# Antibody Fv mutations at the Cas2 interface

The target is the CRISPR-associated endoribonuclease Cas2 from Eubacteriales.

Target sequence: MENSNELKYRVLIIYDITEDKPRIKLSKLLSSYGVRVQKSAFEASLNKKQYEKLIFELDRYVGREDSIRMYKLYEDSEVITYGKADEAIFDDVIIV

Starting Fv, numbered sequentially along each chain: VH: QVQLVQSGAEVKKPGSSVKVSCKASGYTITDYGLSWVRQAPGQGLEWIGGIYPLFDIINYNAKFQGRVTITVDKSTTTAYMELSSLRSEDTAVYFCARGLHQFSGGKLEVWGQGTTVTVSS VL: DIQMTQSPSSLSASVGDRVTITCKASQSIDDQLAWYQQKPGKAPKFLIYAADKRASGVPDRFSGSGSGTDFTLTISSLQPEDFATYFCQQTYEEQSTFGQGTKLEIK

All structures and binding effects described here come from computation rather than measurement.

## Design 1

Light p.Gln32Tyr replaces a glutamine that packs against target Arg60 and hydrogen-bonds to its backbone, while light p.Glu94Ile changes a contact with target Phe56. The pair is predicted to impair binding. Light Tyr32 trades the backbone bond for one to target Tyr61, and light Ile94 reaches target Glu52 as well as Phe56. Heavy Ile57 shifts off target Ile55, so the losses may outweigh the additions.

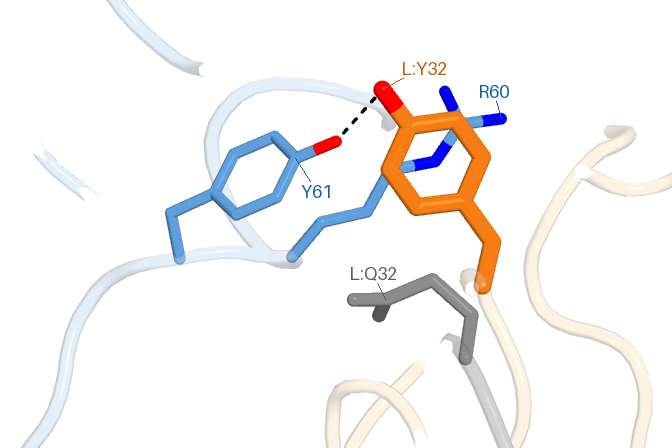
Light p.Gln32Tyr is shown with the old side chain gray, the new one orange, and target Arg60 and Tyr61 blue. The close-ups each come from a single predicted structure, whose polar contacts are dashed; the text counts only contacts that most of the models share.

## Design 2

Heavy p.Asp31Asn alters a residue without stable contacts, and light p.Asp30Tyr replaces the salt-bridge partner of target Lys25. The result is computed to be unfavorable. Neither new residue engages the target, and light Lys53 loses its bridge to target Glu19. Losing two charge pairs probably outweighs a new one between heavy Asp56 and target Lys72.

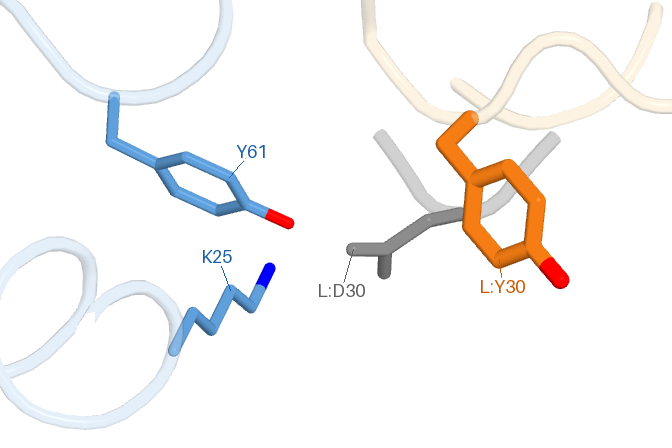
Light p.Asp30Tyr is shown with target Lys25 and Tyr61.

## Design 3

Heavy p.Leu100Thr and p.Lys107His replace a leucine grazing target Arg64 and a lysine hydrogen-bonded to the target Asp59 backbone. They are predicted to impair binding. Heavy Thr100 makes no lasting contact and His107 only brushes target Asp59, perhaps because histidine lacks lysine's reach.

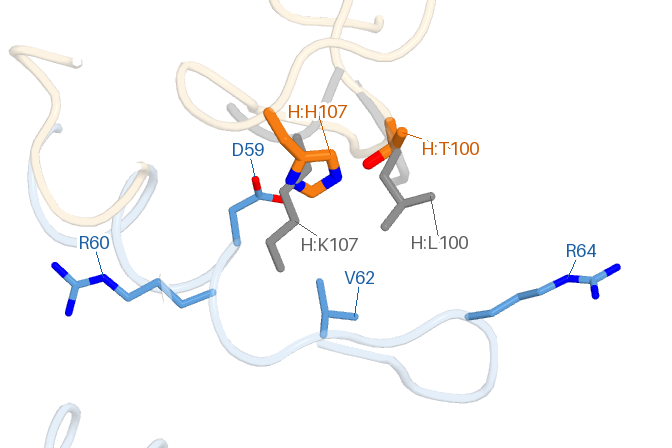
Heavy p.Lys107His and p.Leu100Thr appear with target Asp59, Arg60, Val62 and Arg64.

## Design 4

Heavy p.Ile57Leu changes a residue lying against target Glu52 and Ile55. Light p.Gln32Asn and p.Glu94Pro change contacts with target Arg60 and Phe56, respectively. The combination is predicted to improve binding and becomes the baseline.

All three keep their packing partners, although light Asn32 lacks glutamine's backbone hydrogen bond. Heavy Tyr52 and Asn59 now join light Pro94 around target Phe56. Enclosing this ring while removing a neighboring charge may explain the gain, but no mutation can be credited alone.

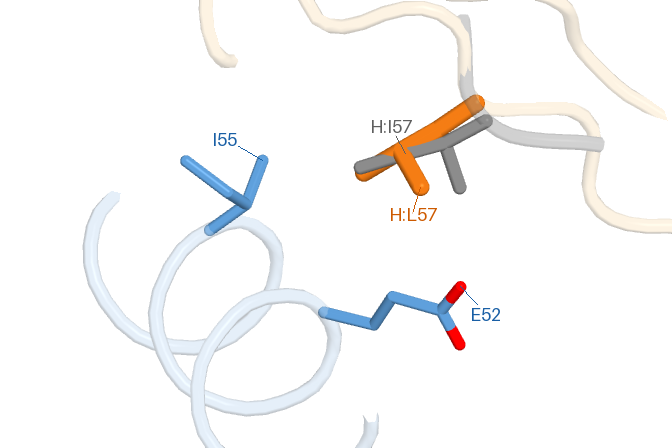
Heavy p.Ile57Leu is shown with target Glu52 and Ile55.

## Design 5

Heavy p.Leu57Asn, p.Ser104Tyr and p.Glu109Gln alter, respectively, packing against target Glu52 and Ile55, a hydrogen bond to Asp59 and a salt bridge to Arg64. The set is computed to be strongly unfavorable. No reliable bound structure emerges, so lost hydrophobicity, crowding and lost charge are only possible causes.

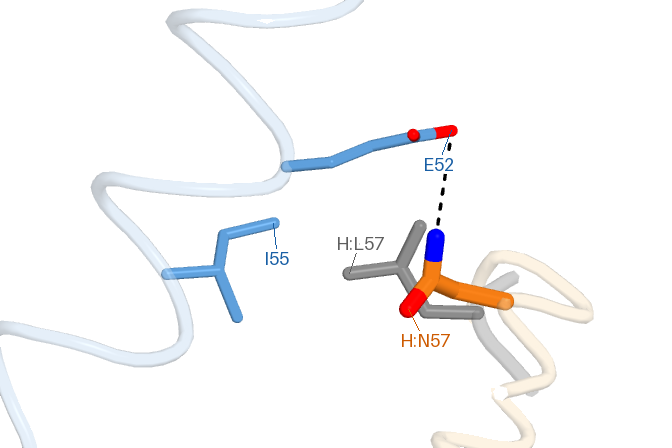
Heavy p.Leu57Asn is shown with target Glu52 and Ile55.

## Design 6

Light p.Asp30Asn neutralizes the partner of target Lys25, while light p.Asn32Gln and p.Tyr92Met change two residues touching target Arg60. Binding is predicted to be greatly impaired. Light Gln32 and Met92 both hold target Arg60, but light Asn30 makes no stable contact, and heavy His101 and Lys107 each lose a bond to the target backbone. As in design 2, the missing salt bridge is a likely contributor.

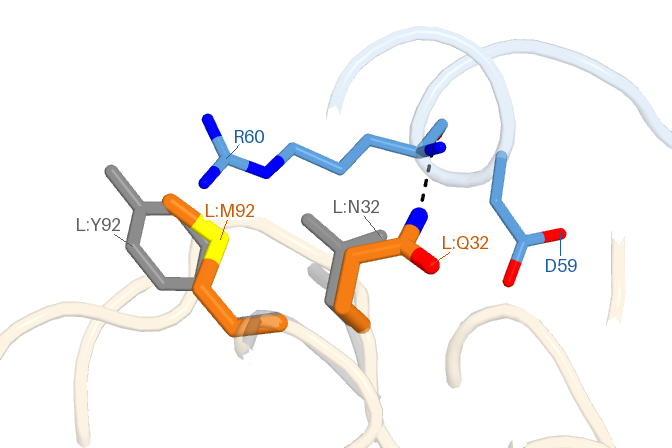
Light p.Tyr92Met and p.Asn32Gln appear with target Asp59 and Arg60.

## Design 7

Heavy p.Leu100Gly removes a side chain resting against target Arg64, and heavy p.Gly106Tyr adds a ring where glycine grazes target Asp59. The pair is computed to be highly unfavorable. The complex cannot be modelled with confidence; exchanging glycines may disturb the shape of CDR-H3.

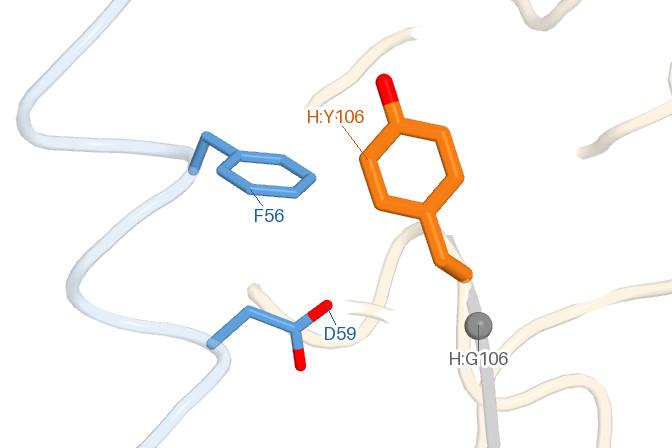
Heavy p.Gly106Tyr is shown with target Phe56 and Asp59.

## Design 8

Heavy p.Tyr52Leu changes a contact with target Phe56, and heavy p.Phe103Tyr adds a hydroxyl to a ring touching target Leu58 and Ile68. The design is computed to be favorable, and both mutations enter the baseline.

Heavy Leu52 still meets target Phe56. Heavy Tyr103 keeps the earlier packing, adds target Ile55 and Asp59, and hydrogen-bonds to the Ile68 backbone. The hydroxyl plausibly anchors the ring in this largely hydrophobic patch, though the leucine may also contribute.

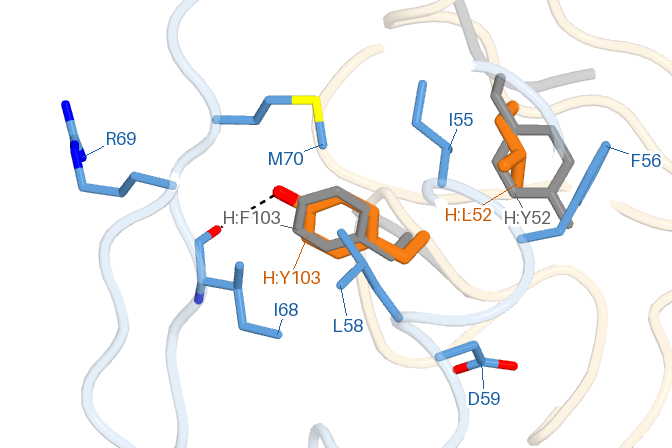
Heavy p.Phe103Tyr and p.Tyr52Leu appear with target Ile55, Phe56, Leu58, Asp59 and Ile68.

## Design 9

Heavy p.His101Thr replaces a residue against target Val62, while heavy p.Pro53Ile and light p.Asp31Asn alter positions without stable contacts. Together they are predicted to improve binding and are carried forward.

Heavy Thr101 retains target Val62, heavy Ile53 stays out of contact, and light Asn31 just brushes target Arg60. Heavy Leu100 gains packing against target Gly63, suggesting that CDR-H3 settles closer, possibly because threonine is compact.

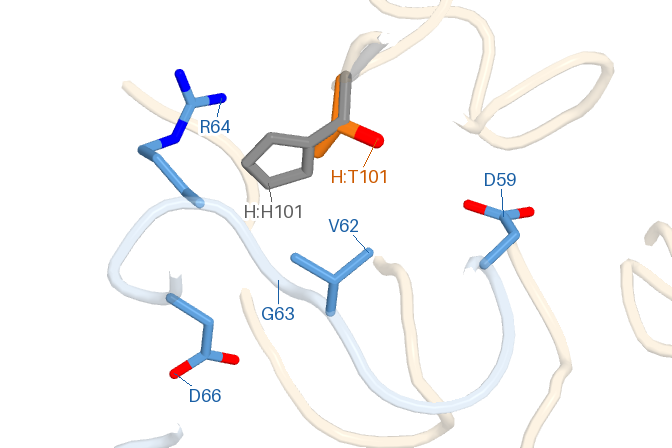
Heavy p.His101Thr is shown with target Asp59, Val62, Gly63, Arg64 and Asp66.

## Design 10

Heavy p.Leu100Trp enlarges the residue covering target Gly63 and Arg64. Heavy p.Lys107His replaces a lysine that forms a salt bridge with target Asp59 and bonds to the Asp59 and Val62 backbones. The pair is predicted to impair binding severely. Heavy Trp100 keeps both partners, but His107 makes only a hydrogen bond to target Asp59, and light Tyr49 leaves target Gly63. As in design 3, the shorter, mostly neutral histidine seems a poor substitute.

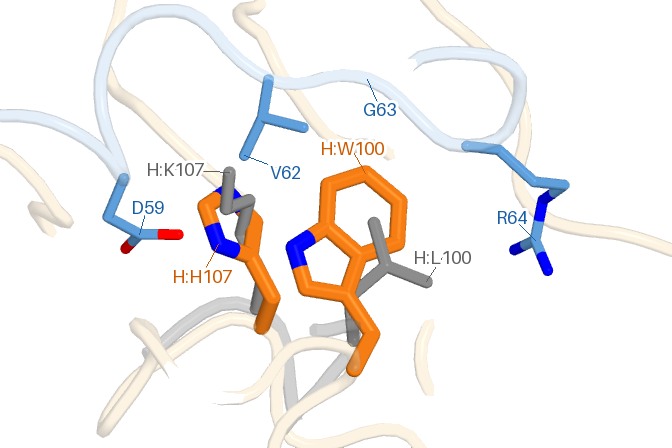
Heavy p.Leu100Trp and p.Lys107His appear with target Asp59, Val62, Gly63 and Arg64.

## Design 11

Heavy p.Ser104Thr changes a hydrogen-bond partner of target Asp59, and light p.Asn32Trp a contact with target Arg60. Light p.Tyr49Arg replaces a framework residue that touches target Gly63 and bonds to the Arg64 backbone. The outcome is computed to be strongly unfavorable. No dependable pose is available to explain it, although added bulk and positive charge near target arginines could both interfere.

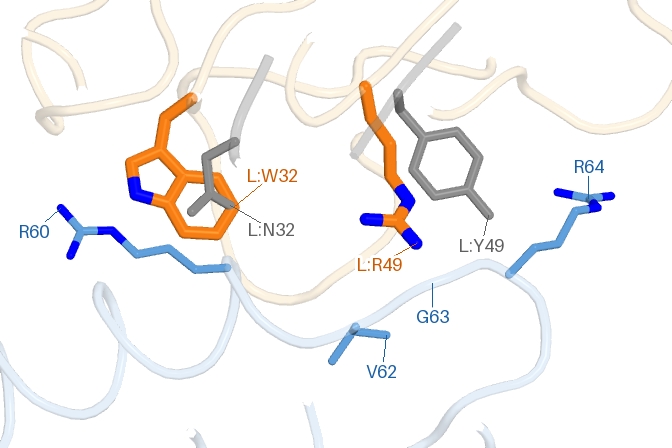
Light p.Tyr49Arg and p.Asn32Trp appear with target Arg60, Val62, Gly63 and Arg64.

## Design 12

Light p.Asn32Gln lengthens a side chain against target Arg60, while light p.Leu33Val and p.Glu93Ser alter residues without lasting contacts. Predicted binding is essentially unchanged, and the baseline stays. Light Gln32 regains its bond to the target Arg60 backbone, perhaps offset by lost packing at target Gly63 and a lost bond between heavy Lys107 and target Val62.

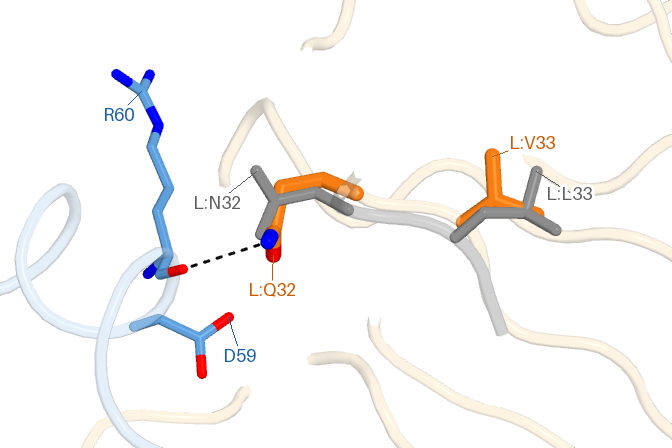
Light p.Asn32Gln and p.Leu33Val appear with target Asp59 and Arg60.

## Design 13

Heavy p.Leu57Ile changes the residue spanning target Glu52, Ile55 and Phe56. Heavy p.Thr101Asn and p.Tyr103Phe replace the partners of target Val62 and the Ile68 backbone. These mutations are predicted to impair binding greatly. Heavy Ile57 loses target Phe56, heavy Asn101 only grazes target Asp59 and Val62, and heavy Phe103 packs as before without the hydrogen bond. Each loss may contribute.

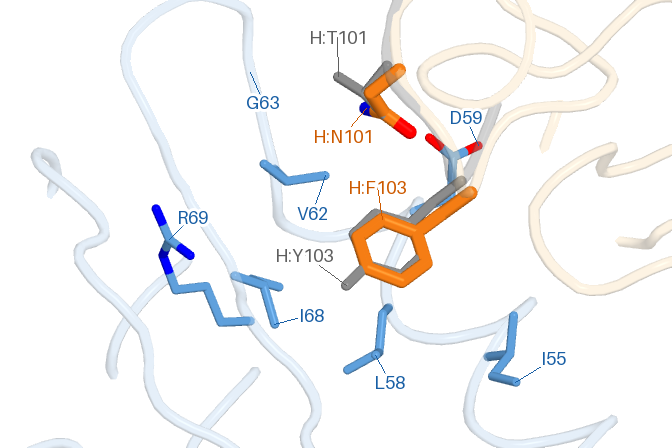
Heavy p.Tyr103Phe and p.Thr101Asn appear with target Ile55, Leu58, Asp59, Val62 and Ile68.

## Design 14

Heavy p.Leu57Tyr and p.Thr101Tyr enlarge the residues at target Glu52, Ile55 and Phe56 and at Val62, respectively. Light p.Thr91Lys replaces a marginal contact with target Asp59. The design is computed to be highly unfavorable. Its pose is uncertain, but three larger side chains may overfill the interface.

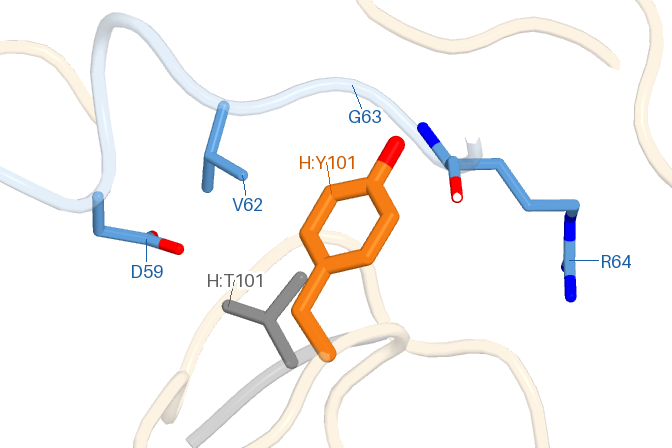
Heavy p.Thr101Tyr is shown with target Asp59, Val62, Gly63 and Arg64.

## Design 15

Heavy p.Leu57Ile and p.Thr101Asn again alter the packing around target Phe56 and Val62, now with light p.Asp30Lys reversing the charge paired with target Lys25. Binding is predicted to be sharply impaired. Light Lys30 disengages, plausibly through repulsion. Heavy Asn101 makes only glancing contacts, and heavy positions 52, 57 and 59 all lose target Phe56.

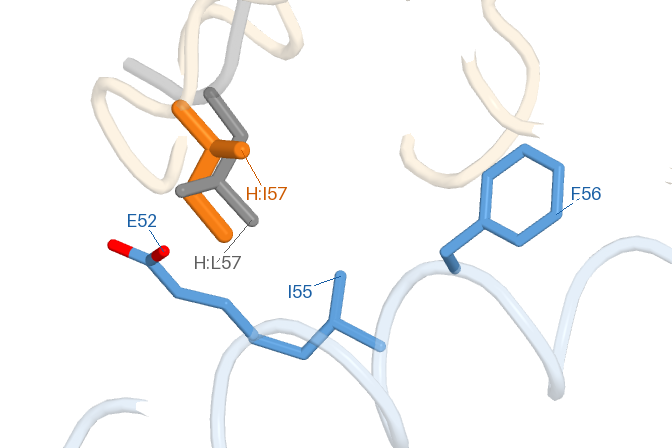
Heavy p.Leu57Ile is shown with target Glu52, Ile55 and Phe56.

## Design 16

Heavy p.Asp31Asn, at a position without stable contacts, joins heavy p.Leu57Ile and p.Thr101Asn at the target Phe56 and Val62 sites. This set is computed to be strongly unfavorable. Heavy Ile57 keeps all of leucine's partners here. As in designs 13 and 15, however, heavy Asn101 scarcely meets target Val62 and heavy Leu100 loses target Gly63. This points toward position 101, although its mutation is never tested alone.

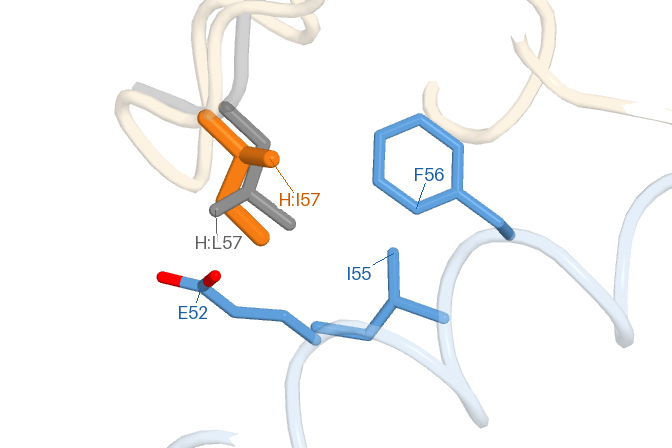
Heavy p.Leu57Ile appears with target Glu52, Ile55 and Phe56.

## Design 17

Heavy p.Leu52Phe changes a contact with target Phe56, and heavy p.Leu100Ile reshapes the residue over target Gly63 and Arg64. The pair is predicted to impair binding severely. Heavy Phe52 adds target Ile55, but heavy Ile100 loses target Arg64. Heavy Tyr103 also leaves target Ile55 and Leu58, and heavy Lys107 loses its salt bridge, suggesting that these hydrophobic swaps displace CDR-H3.

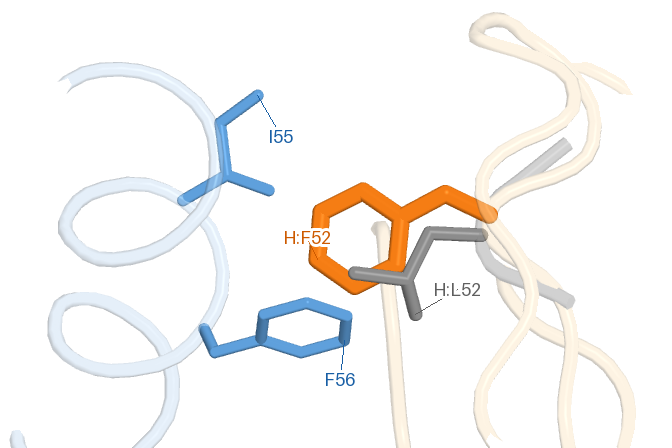
Heavy p.Leu52Phe is shown with target Ile55 and Phe56.

## Final design and target preferences

Design 9, which also carries the mutations of designs 4 and 8, is the best overall. Its interface is modelled with confidence, and its predicted binding is greatly improved over the start.

Final sequence: VH: QVQLVQSGAEVKKPGSSVKVSCKASGYTITDYGLSWVRQAPGQGLEWIGGILILFDLINYNAKFQGRVTITVDKSTTTAYMELSSLRSEDTAVYFCARGLTQYSGGKLEVWGQGTTVTVSS VL: DIQMTQSPSSLSASVGDRVTITCKASQSIDNNLAWYQQKPGKAPKFLIYAADKRASGVPDRFSGSGSGTDFTLTISSLQPEDFATYFCQQTYEPQSTFGQGTKLEIK

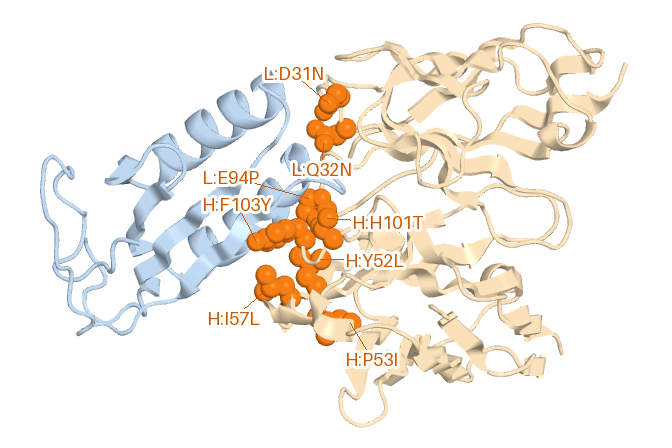
The final complex shows the target in pale blue and the binder in pale orange, with side chains that differ from the start as orange spheres.

The predictions favor a closely fitted CDR-H3. Heavy Tyr103 supplies a ring for target Ile55, Leu58 and Ile68 and a hydrogen bond to the Ile68 backbone. Heavy Leu100 and compact Thr101 cover the target loop from Val62 to Arg64 alongside light Tyr49, while small heavy Ser104 and long, cationic Lys107 engage target Asp59.

Around this core, the favored design surrounds target Phe56 with modestly sized side chains: heavy Leu52, Leu57 and Asn59 and light Pro94. Heavy Phe55 covers target Ile55, and light Tyr92 and an amide at light 32 meet target Arg60. Complementary charges pair light Asp30 with target Lys25, light Lys53 with target Glu19, and heavy Glu109 with target Arg64.

The predictions disfavor designs that remove the charge at light 30 or reverse it, put histidine at heavy 107, replace heavy Leu100, or combine heavy Ile57 with Asn101. They also disfavor large aromatic residues at light 32 or heavy 57, 101, 104 and 106. Because every design changes several residues, each single-position preference remains an inference.